The surface we will be looking at was largely helical, with nonpolar side chains set among charged and polar ones and flanked by loops. It belonged to a YkgJ family cysteine cluster protein from Enterobacterales, possibly a single domain of it.

Target sequence: MSLEKLLIKDRKCGSCSVCCESLRIEEPELKKFAGVPCQHLKAQGGCSIYNDRPSVCRTWYCGWRILDIGPEMRPDRCGVLIRFDGKTLCFQPVNDGKVTTLLDPEPLRVLSSSIANGITVQISIPTKEGFCSSNVDVTAAMSEVVKTREFDKIRATMIGLIQFAANSKTDPIAPLN

The starting minibinder, 63 residues long: MTKKEILKKLRNELFDAEQDFISDFMKVLQKASDEERDKLDELFFEVYELFQKGFEAIEKASQ

Predicted complex (target, then binder):
């Protein structure tokens, strides 16, 4: 599927550089661990090689650029990076150790609305230092509570899912090759 | 301040404290050994339930 067709007109990254820091990249021309600022990141934000980005950066768009959601949901403003692969939305907190950005009203409303509209949703939660984040499909667990439209109930369910994900075993972070 | 205003302020302060607890707890969990993580899971829910009792008390007082 072409994600480019989903892009909202005139919505550009501006000074947001969250994906330039949060993504693990293993391309021949660019290798970096997740959470490490990219070598092409400008001091003021944005990518210095934007039009010549590696394939992984060019074939992937953050959900803020493709979903009809407000400017407050830009990742650097809300602390949540939404990833979309054409089928699944994944909500990733981008402040290390501050997973509670997923509990803020706007990210949680977007997550809840997505599930209510039949979209598969995952969360990506840090686990142990040196280990990969846990990706948990929350669609089934949240499907009934999102119908209530009650923030406190939805948030309570998400807190339990975040704790479950954080306490899961995952693989060690692989070396860059 | 009115009673209503006081109770709303107390609820907001409790909510903020709960957010801070969850955030700080997750940082502790990230650094914990495998042996400590099961015990930390139980601790998390014990403290979380105390927050819920606090919210329930404020709600009851507001009615």
């Amino acid at each position: 599927m072409s994600l480019e067709k989903l892009l909202i007109k005139d919505r550009k990254c501006g000074s947001c550089s969250v994906c330039c820091e949060s993504l693990r990249i293993e391309e021949p021309e660019l290798k970096k661990f997740a959470g490490v600022p990219c070598q092409h990141l400008k001091a003021q934000g944005g990518c210095s090689i934007y039009n010549d980005r590696p394939s992984v950066c060019r074939t992937w768009y953050c959900g803020w650029r493709i979903l009809d959601i407000g400017p407050e949901m830009r990742p650097d403003r809300c602390g949540v990076l939404i990833r979309f692969d054409g089928k699944t939305l994944c909500f990733q907190p981008v402040n290390d150790g501050k997973v509670t950005t997923l509990l803020d009203p706007e990210p949680l409303r977007v997550l809840s609305s997505s599930i209510a509209n039949g979209i598969t949703v995952q969360i990506s939660i840090p686990t142990k230092e040196g280990f990969c984040s846990s990706n948990v499909d929350v669609t089934a667990a949240m499907s009934e509570v999102v119908k209530t439209r009650e923030f406190d109930k939805i948030r309570a369910t998400m807190i339990g899912l975040i704790q479950f994900a954080a306490n899961s075993k995952t693989d060690p972070i692989a070396p860059l090759n | 301040m009115t009673k209503k205003e006081i109770l709303k302020k107390l609820r907001n302060e409790l909510f903020d404290a709960e957010q801070d607890f969850i955030s700080d707890f997750m940082k502790v969990l990230q650094k914990a050994s495998d042996e400590e993580r099961d015990k930390l899971d139980e601790l998390f829910f014990e403290v979380y339930e105390l927050f819920q009792k606090g919210f329930e008390a404020i709600e009851k007082a507001s009615q």

The binder laid two helices across this surface, covering the target's I159, I162 and Q163 in the middle, with D152 and R155 at one end and K128 and E129 at the other. All structures and binding outcomes here came from computation, and none from experiment. Each design added mutations to the template, meaning the best binder so far.

## Design 1: D41N

D41N, in the binder's second helix, was predicted to improve binding. The aspartate had hydrogen-bonded to the target's Q163; asparagine kept that bond and also reached N167. An amide can both donate and accept hydrogen bonds, which plausibly suited these amide partners. Elsewhere, binder Q19 gained a bond to target D104, while binder L29 lost its packing on A166. This became the template.

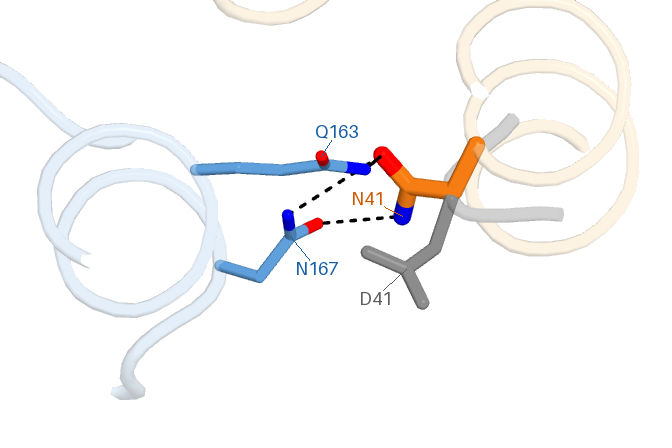
D41N with target Q163 and N167, showing the old side chain in gray, the new in orange and target residues in blue. Here and below, any dashes link polar atoms that lie close in one sampled model; the discussion ignores those that don't recur across predictions.

## Design 2: E18R

With E18R, in the first helix, the binder was far less likely to bind, by the model. The glutamate had formed a salt bridge with the target's R155, and the mutant could not be placed reliably. Presumably it had traded an attraction for a repulsion between arginines. We kept E18.

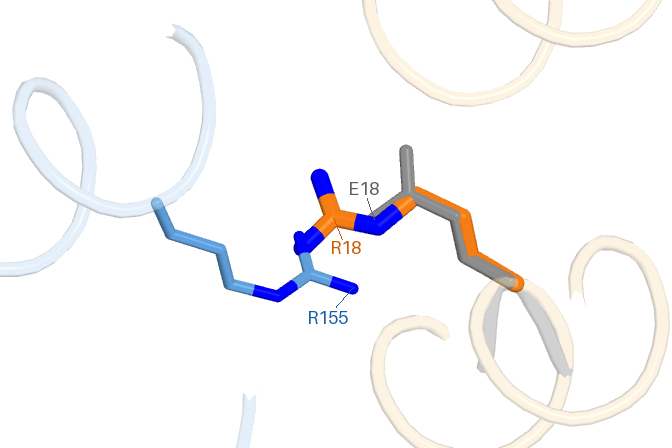
E18R laid onto the template's pose, with target R155.

## Design 3: K27H

K27H, also in the first helix, left predicted binding about the same. The lysine had only grazed the target's loop at D96 and G97. Histidine hydrogen-bonded to the D96 backbone, but binder Q19 lost its bond to D104, so the changes may have cancelled. The template stood.

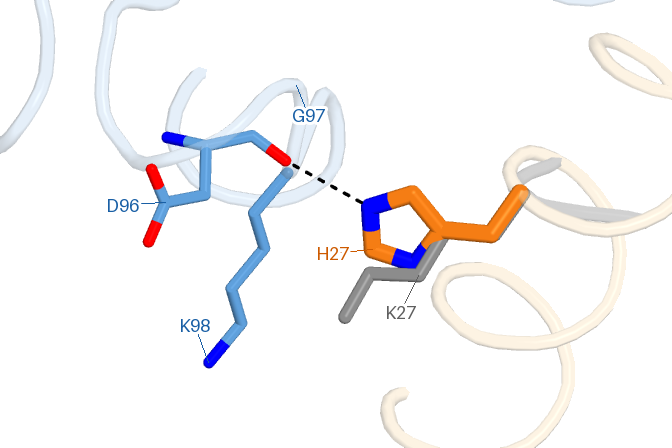
K27H with target D96, G97 and K98.

## Design 4: E18N, Q30H, N41H, F44M

Together, E18N, Q30H, N41H and F44M were predicted to impair binding severely. No dependable complex emerged. The mutations had removed the charge facing the target's R155, the glutamine against P126, the amide bonded to Q163 and N167, and the ring resting on I159 and Q163. Any of these could have mattered, and none was carried forward.

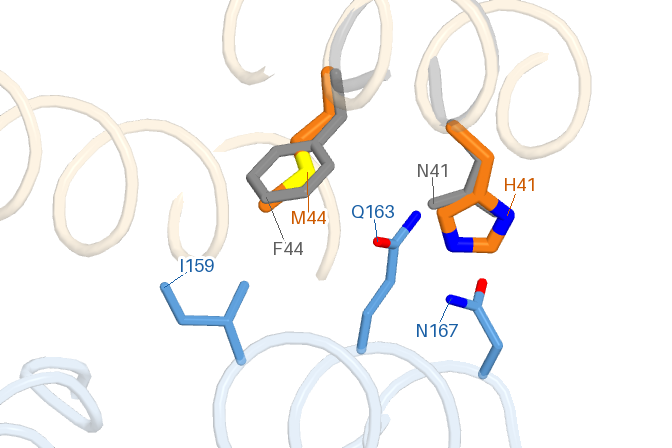
N41H and F44M laid onto the template's pose, with target I159, Q163 and N167.

## Design 5: K31H

The model found K31H about as likely to bind as the template. At this end of the first helix, a salt bridge to the target's E129 gave way to a hydrogen bond and packing against the same residue. A full positive charge seemed dispensable here, though the template retained its lysine.

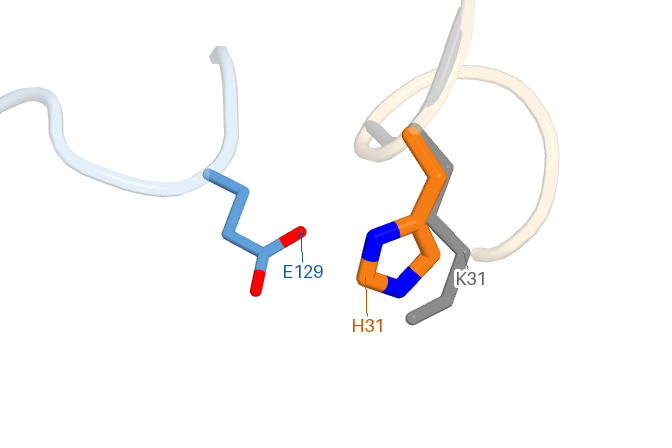
K31H with target E129.

## Design 6: Q19F

Q19F was predicted to impair binding. From the first helix, glutamine had packed against the target's L103 and hydrogen-bonded to D104 and R155. Phenylalanine lay against T100 instead. A bulky ring seemed a poor match for this partly charged patch, and the mutation was dropped.

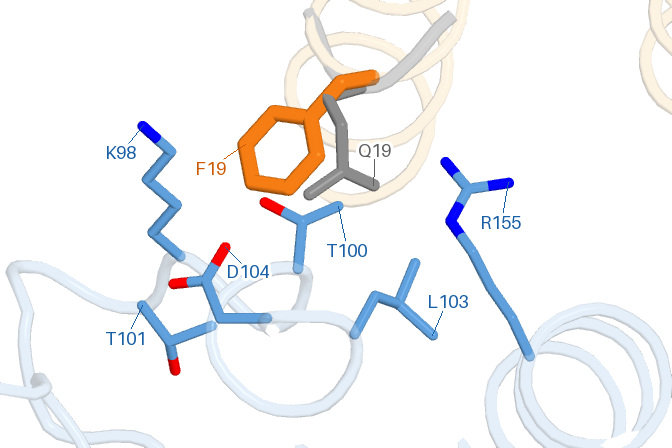
Q19F with target T100, L103, D104, R155 and their neighbors.

## Design 7: M26K

M26K made the binder much less likely to bind, by the model. Methionine had reached from the first helix to the target's V99, I162 and Q163, whereas the lysine version found no convincing position. Burying a charge in such a largely nonpolar site would be costly, which probably explained the result. M26 stayed.

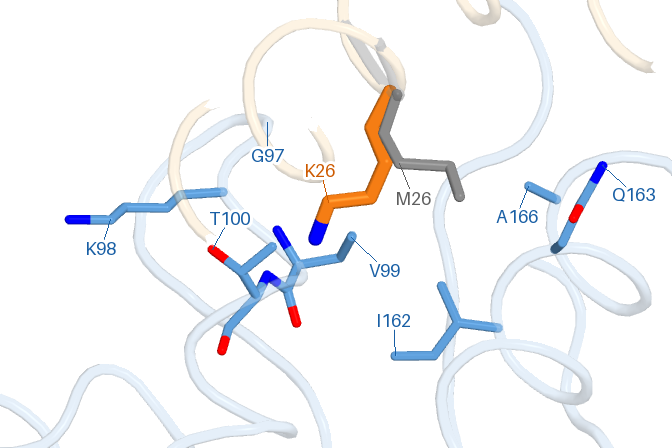
M26K laid onto the template's pose, with target residues including V99, I162 and Q163.

## Design 8: F15R, S23N, L29T, F44L

Combining F15R, S23N, L29T and F44L hardly shifted predicted binding. Arginine kept the phenylalanine's packing on target F151 and R155 and added a salt bridge to D152, but brought a positive charge near R155. Asparagine added hydrogen bonds to T100 and the V99 backbone.

Meanwhile, position 29 lost its faint contact, leucine at 44 touched Q163 but no longer I159, and binder M26 shifted from I162 and Q163 to A166. Gains and losses may have balanced, and the template was unchanged.

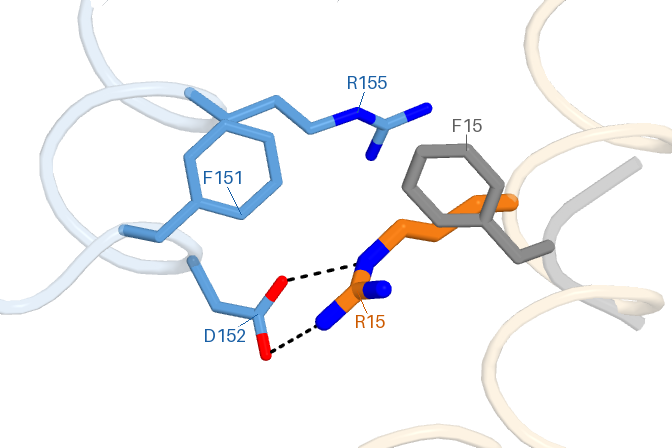
F15R with target F151, D152 and R155.

## Design 9: E18D, Q30N, A32E, N41K

For E18D, Q30N, A32E and N41K together, the prediction was heavily impaired binding. The model could not settle on a pose. Aspartate might have been too short to reach the target's R155, and lysine might have disrupted the bonds to Q163 and N167. The changes at Q30 and at A32, a loop residue that had brushed target K128, could not be separated from these. All were discarded.

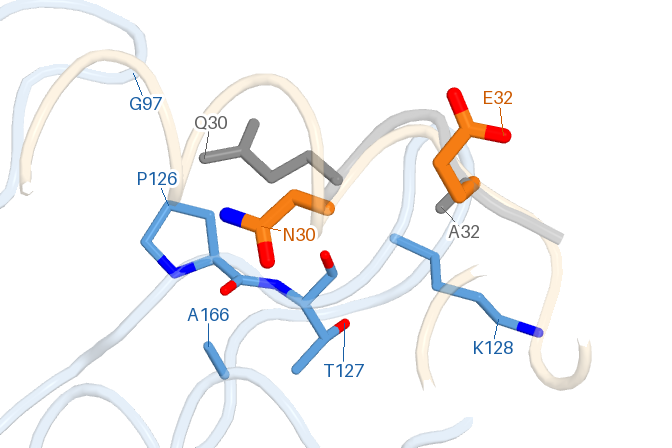
Q30N and A32E laid onto the template's pose, with target residues including P126, T127 and K128.

## Design 10: Q30N

On its own, Q30N made no appreciable difference to predicted binding. The shorter side chain packed on the target's E129 in place of P126, and the hydrogen bond to E129 survived, as one might expect of a bond between backbones. So Q30N alone was unlikely to explain the previous result. The template kept Q30.

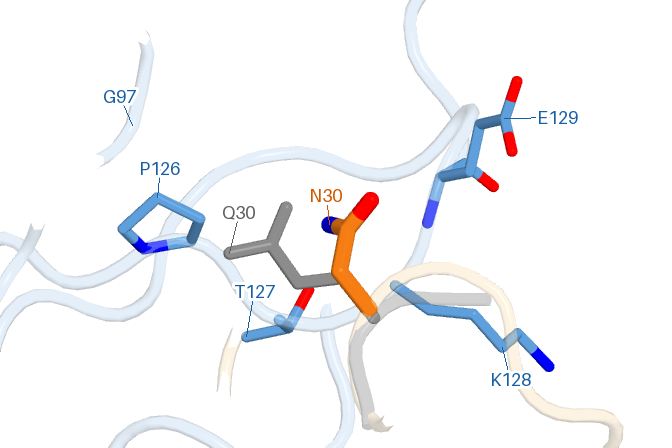
Q30N with target P126, E129 and nearby loop residues.

## Design 11: Q19M, S23A

Q19M with S23A was, by the model, neither more nor less likely to bind. Methionine gave up the hydrogen bonds to target D104 and R155 but packed on T100 and L103, while alanine touched K98 as well as T100. Packing by a flexible chain may have made up for the lost polar contacts. Neither mutation was kept.

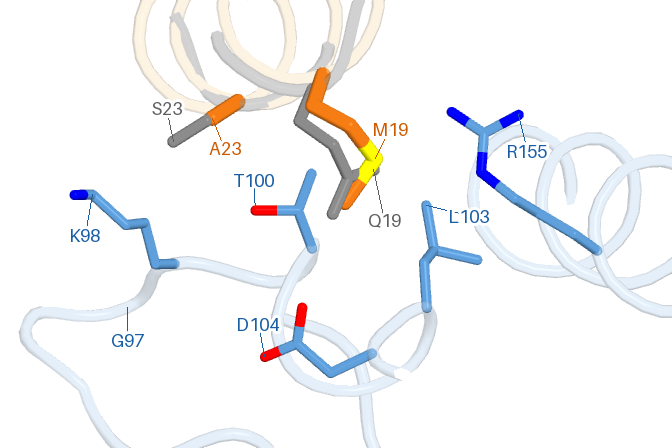
Q19M and S23A with target residues including K98, T100 and L103.

## Design 12: Q19N, F45S

The pair Q19N and F45S was predicted to improve binding. Asparagine held on to the target's R155 while letting go of L103 and D104. Position 45, in the second helix, had no lasting target contact in either the template or the mutant. The contacts did not explain the gain, and neither mutation could claim it alone. Both entered the template.

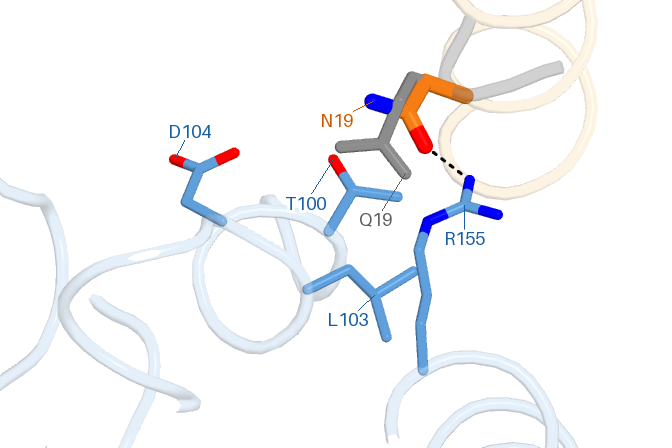
Q19N with target T100, L103, D104 and R155.

## Design 13: F15M

Predicted binding held steady with F15M. Methionine packed on the target's F151 and R155 just as phenylalanine had, although binder S23 slipped off T100. This first-helix position apparently needed no aromatic ring. The template stayed as it was.

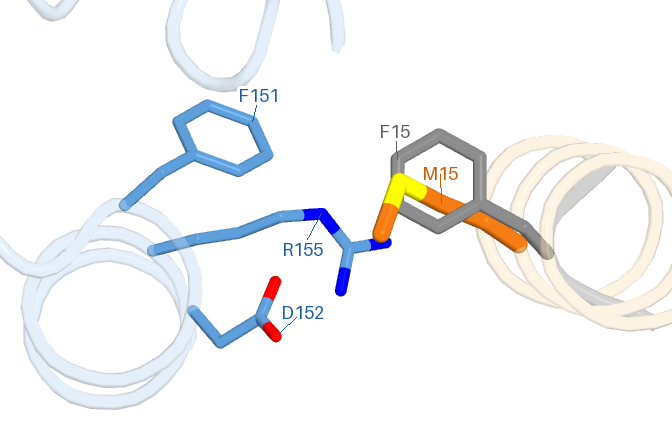
F15M with target F151, D152 and R155.

## Design 14: N19W, F44Y

N19W and F44Y together left the binder far less likely to bind, by the model. Tryptophan lost the bond to the target's R155, though it packed on T100 and T101 and bonded to D104 and the T100 backbone. Tyrosine lost contact with I159, and binder M26 came away from I162. Extra bulk may have unseated the nonpolar center, but either mutation could have been responsible. We kept neither.

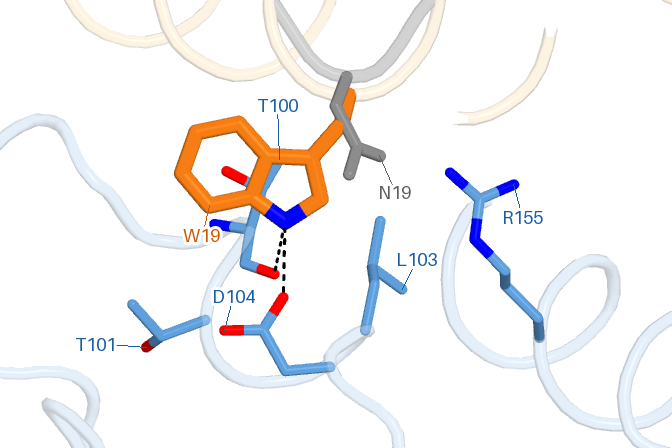
N19W with target T100, T101, L103, D104 and R155.

## Design 15: F15L, Q30M, R37V, F44R

The set F15L, Q30M, R37V and F44R was predicted to impair binding sharply. No trustworthy arrangement was found. Valine could not reproduce the arginine's hydrogen bond to the target's A166 backbone, and arginine at 44 would have put a charge against I159. These were plausible causes, though the changes at 15 and 30 could not be cleared. The set was dropped.

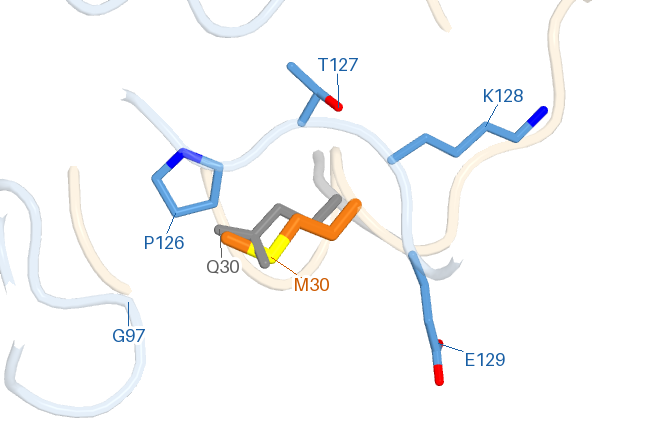
Q30M laid onto the template's pose, with target P126, E129 and nearby loop residues.

## Design 16: R11Y, F15M, S23D, Y48T

With R11Y, F15M, S23D and Y48T, the binder was more likely to bind, by the model. Tyrosine replaced the salt bridge to target D152 with a hydrogen bond, methionine preserved the packing at 15, and threonine only skimmed I159, where Y48 had packed. Aspartate packed on K98 and T100 and bonded to the T100 side chain and the V99 and T100 backbone, whose NH groups would suit a carboxylate.

Elsewhere, binder R37 bonded to N167, N41 added a backbone bond with Q163, and M26 traded V99 and Q163 for A166. F15M alone had been neutral, and asparagine at 23 had made similar contacts in a neutral design, so no single mutation earned the credit. All were carried forward.

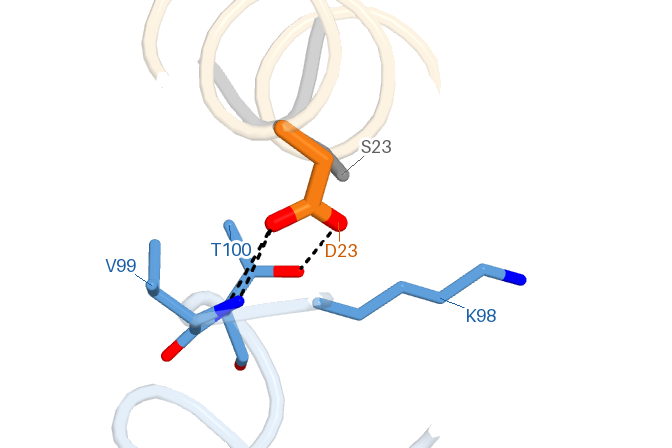
S23D with target K98, V99 and T100.

## What the predictions favored

Design 16 was the best overall, with a confidently modelled interface and predicted binding far better than at the start. It carried R11Y, F15M, Q19N, S23D, D41N, F45S and Y48T.

Final sequence: MTKKEILKKLYNELMDAENDFIDDFMKVLQKASDEERDKLNELFSEVTELFQKGFEAIEKASQ

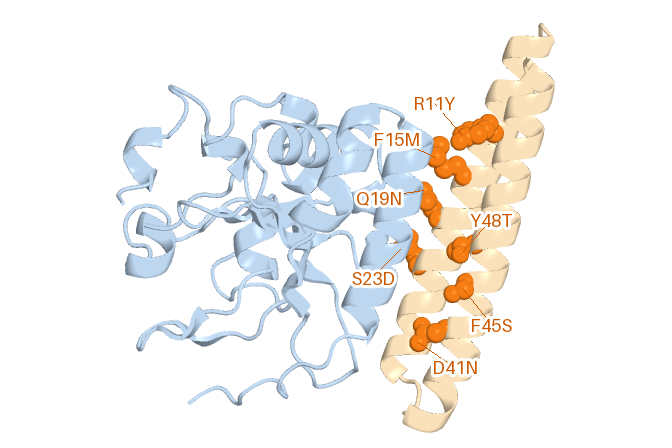
The final complex, with the target pale blue, the binder pale orange and side chains that differ from the start as orange spheres.

The predictions favored a nonpolar center, with binder I22, M26 and F44 covering the target's I159, I162 and A166. Around it, they favored glutamate at 18 opposite R155 and asparagine at 41 facing Q163 and N167. The best design also had small polar side chains at 19 and 23, near R155 and T100, while binder D34 paired with K128 and R37 bonded to A166 and N167. Positions 15, 27, 30 and 31 each tolerated some change.

The clearest things to avoid were a positive charge at 18 or 26 and a large aromatic ring at 19. Every design that replaced E18 or N41 was predicted to bind far worse, although N41 was only ever replaced alongside other mutations.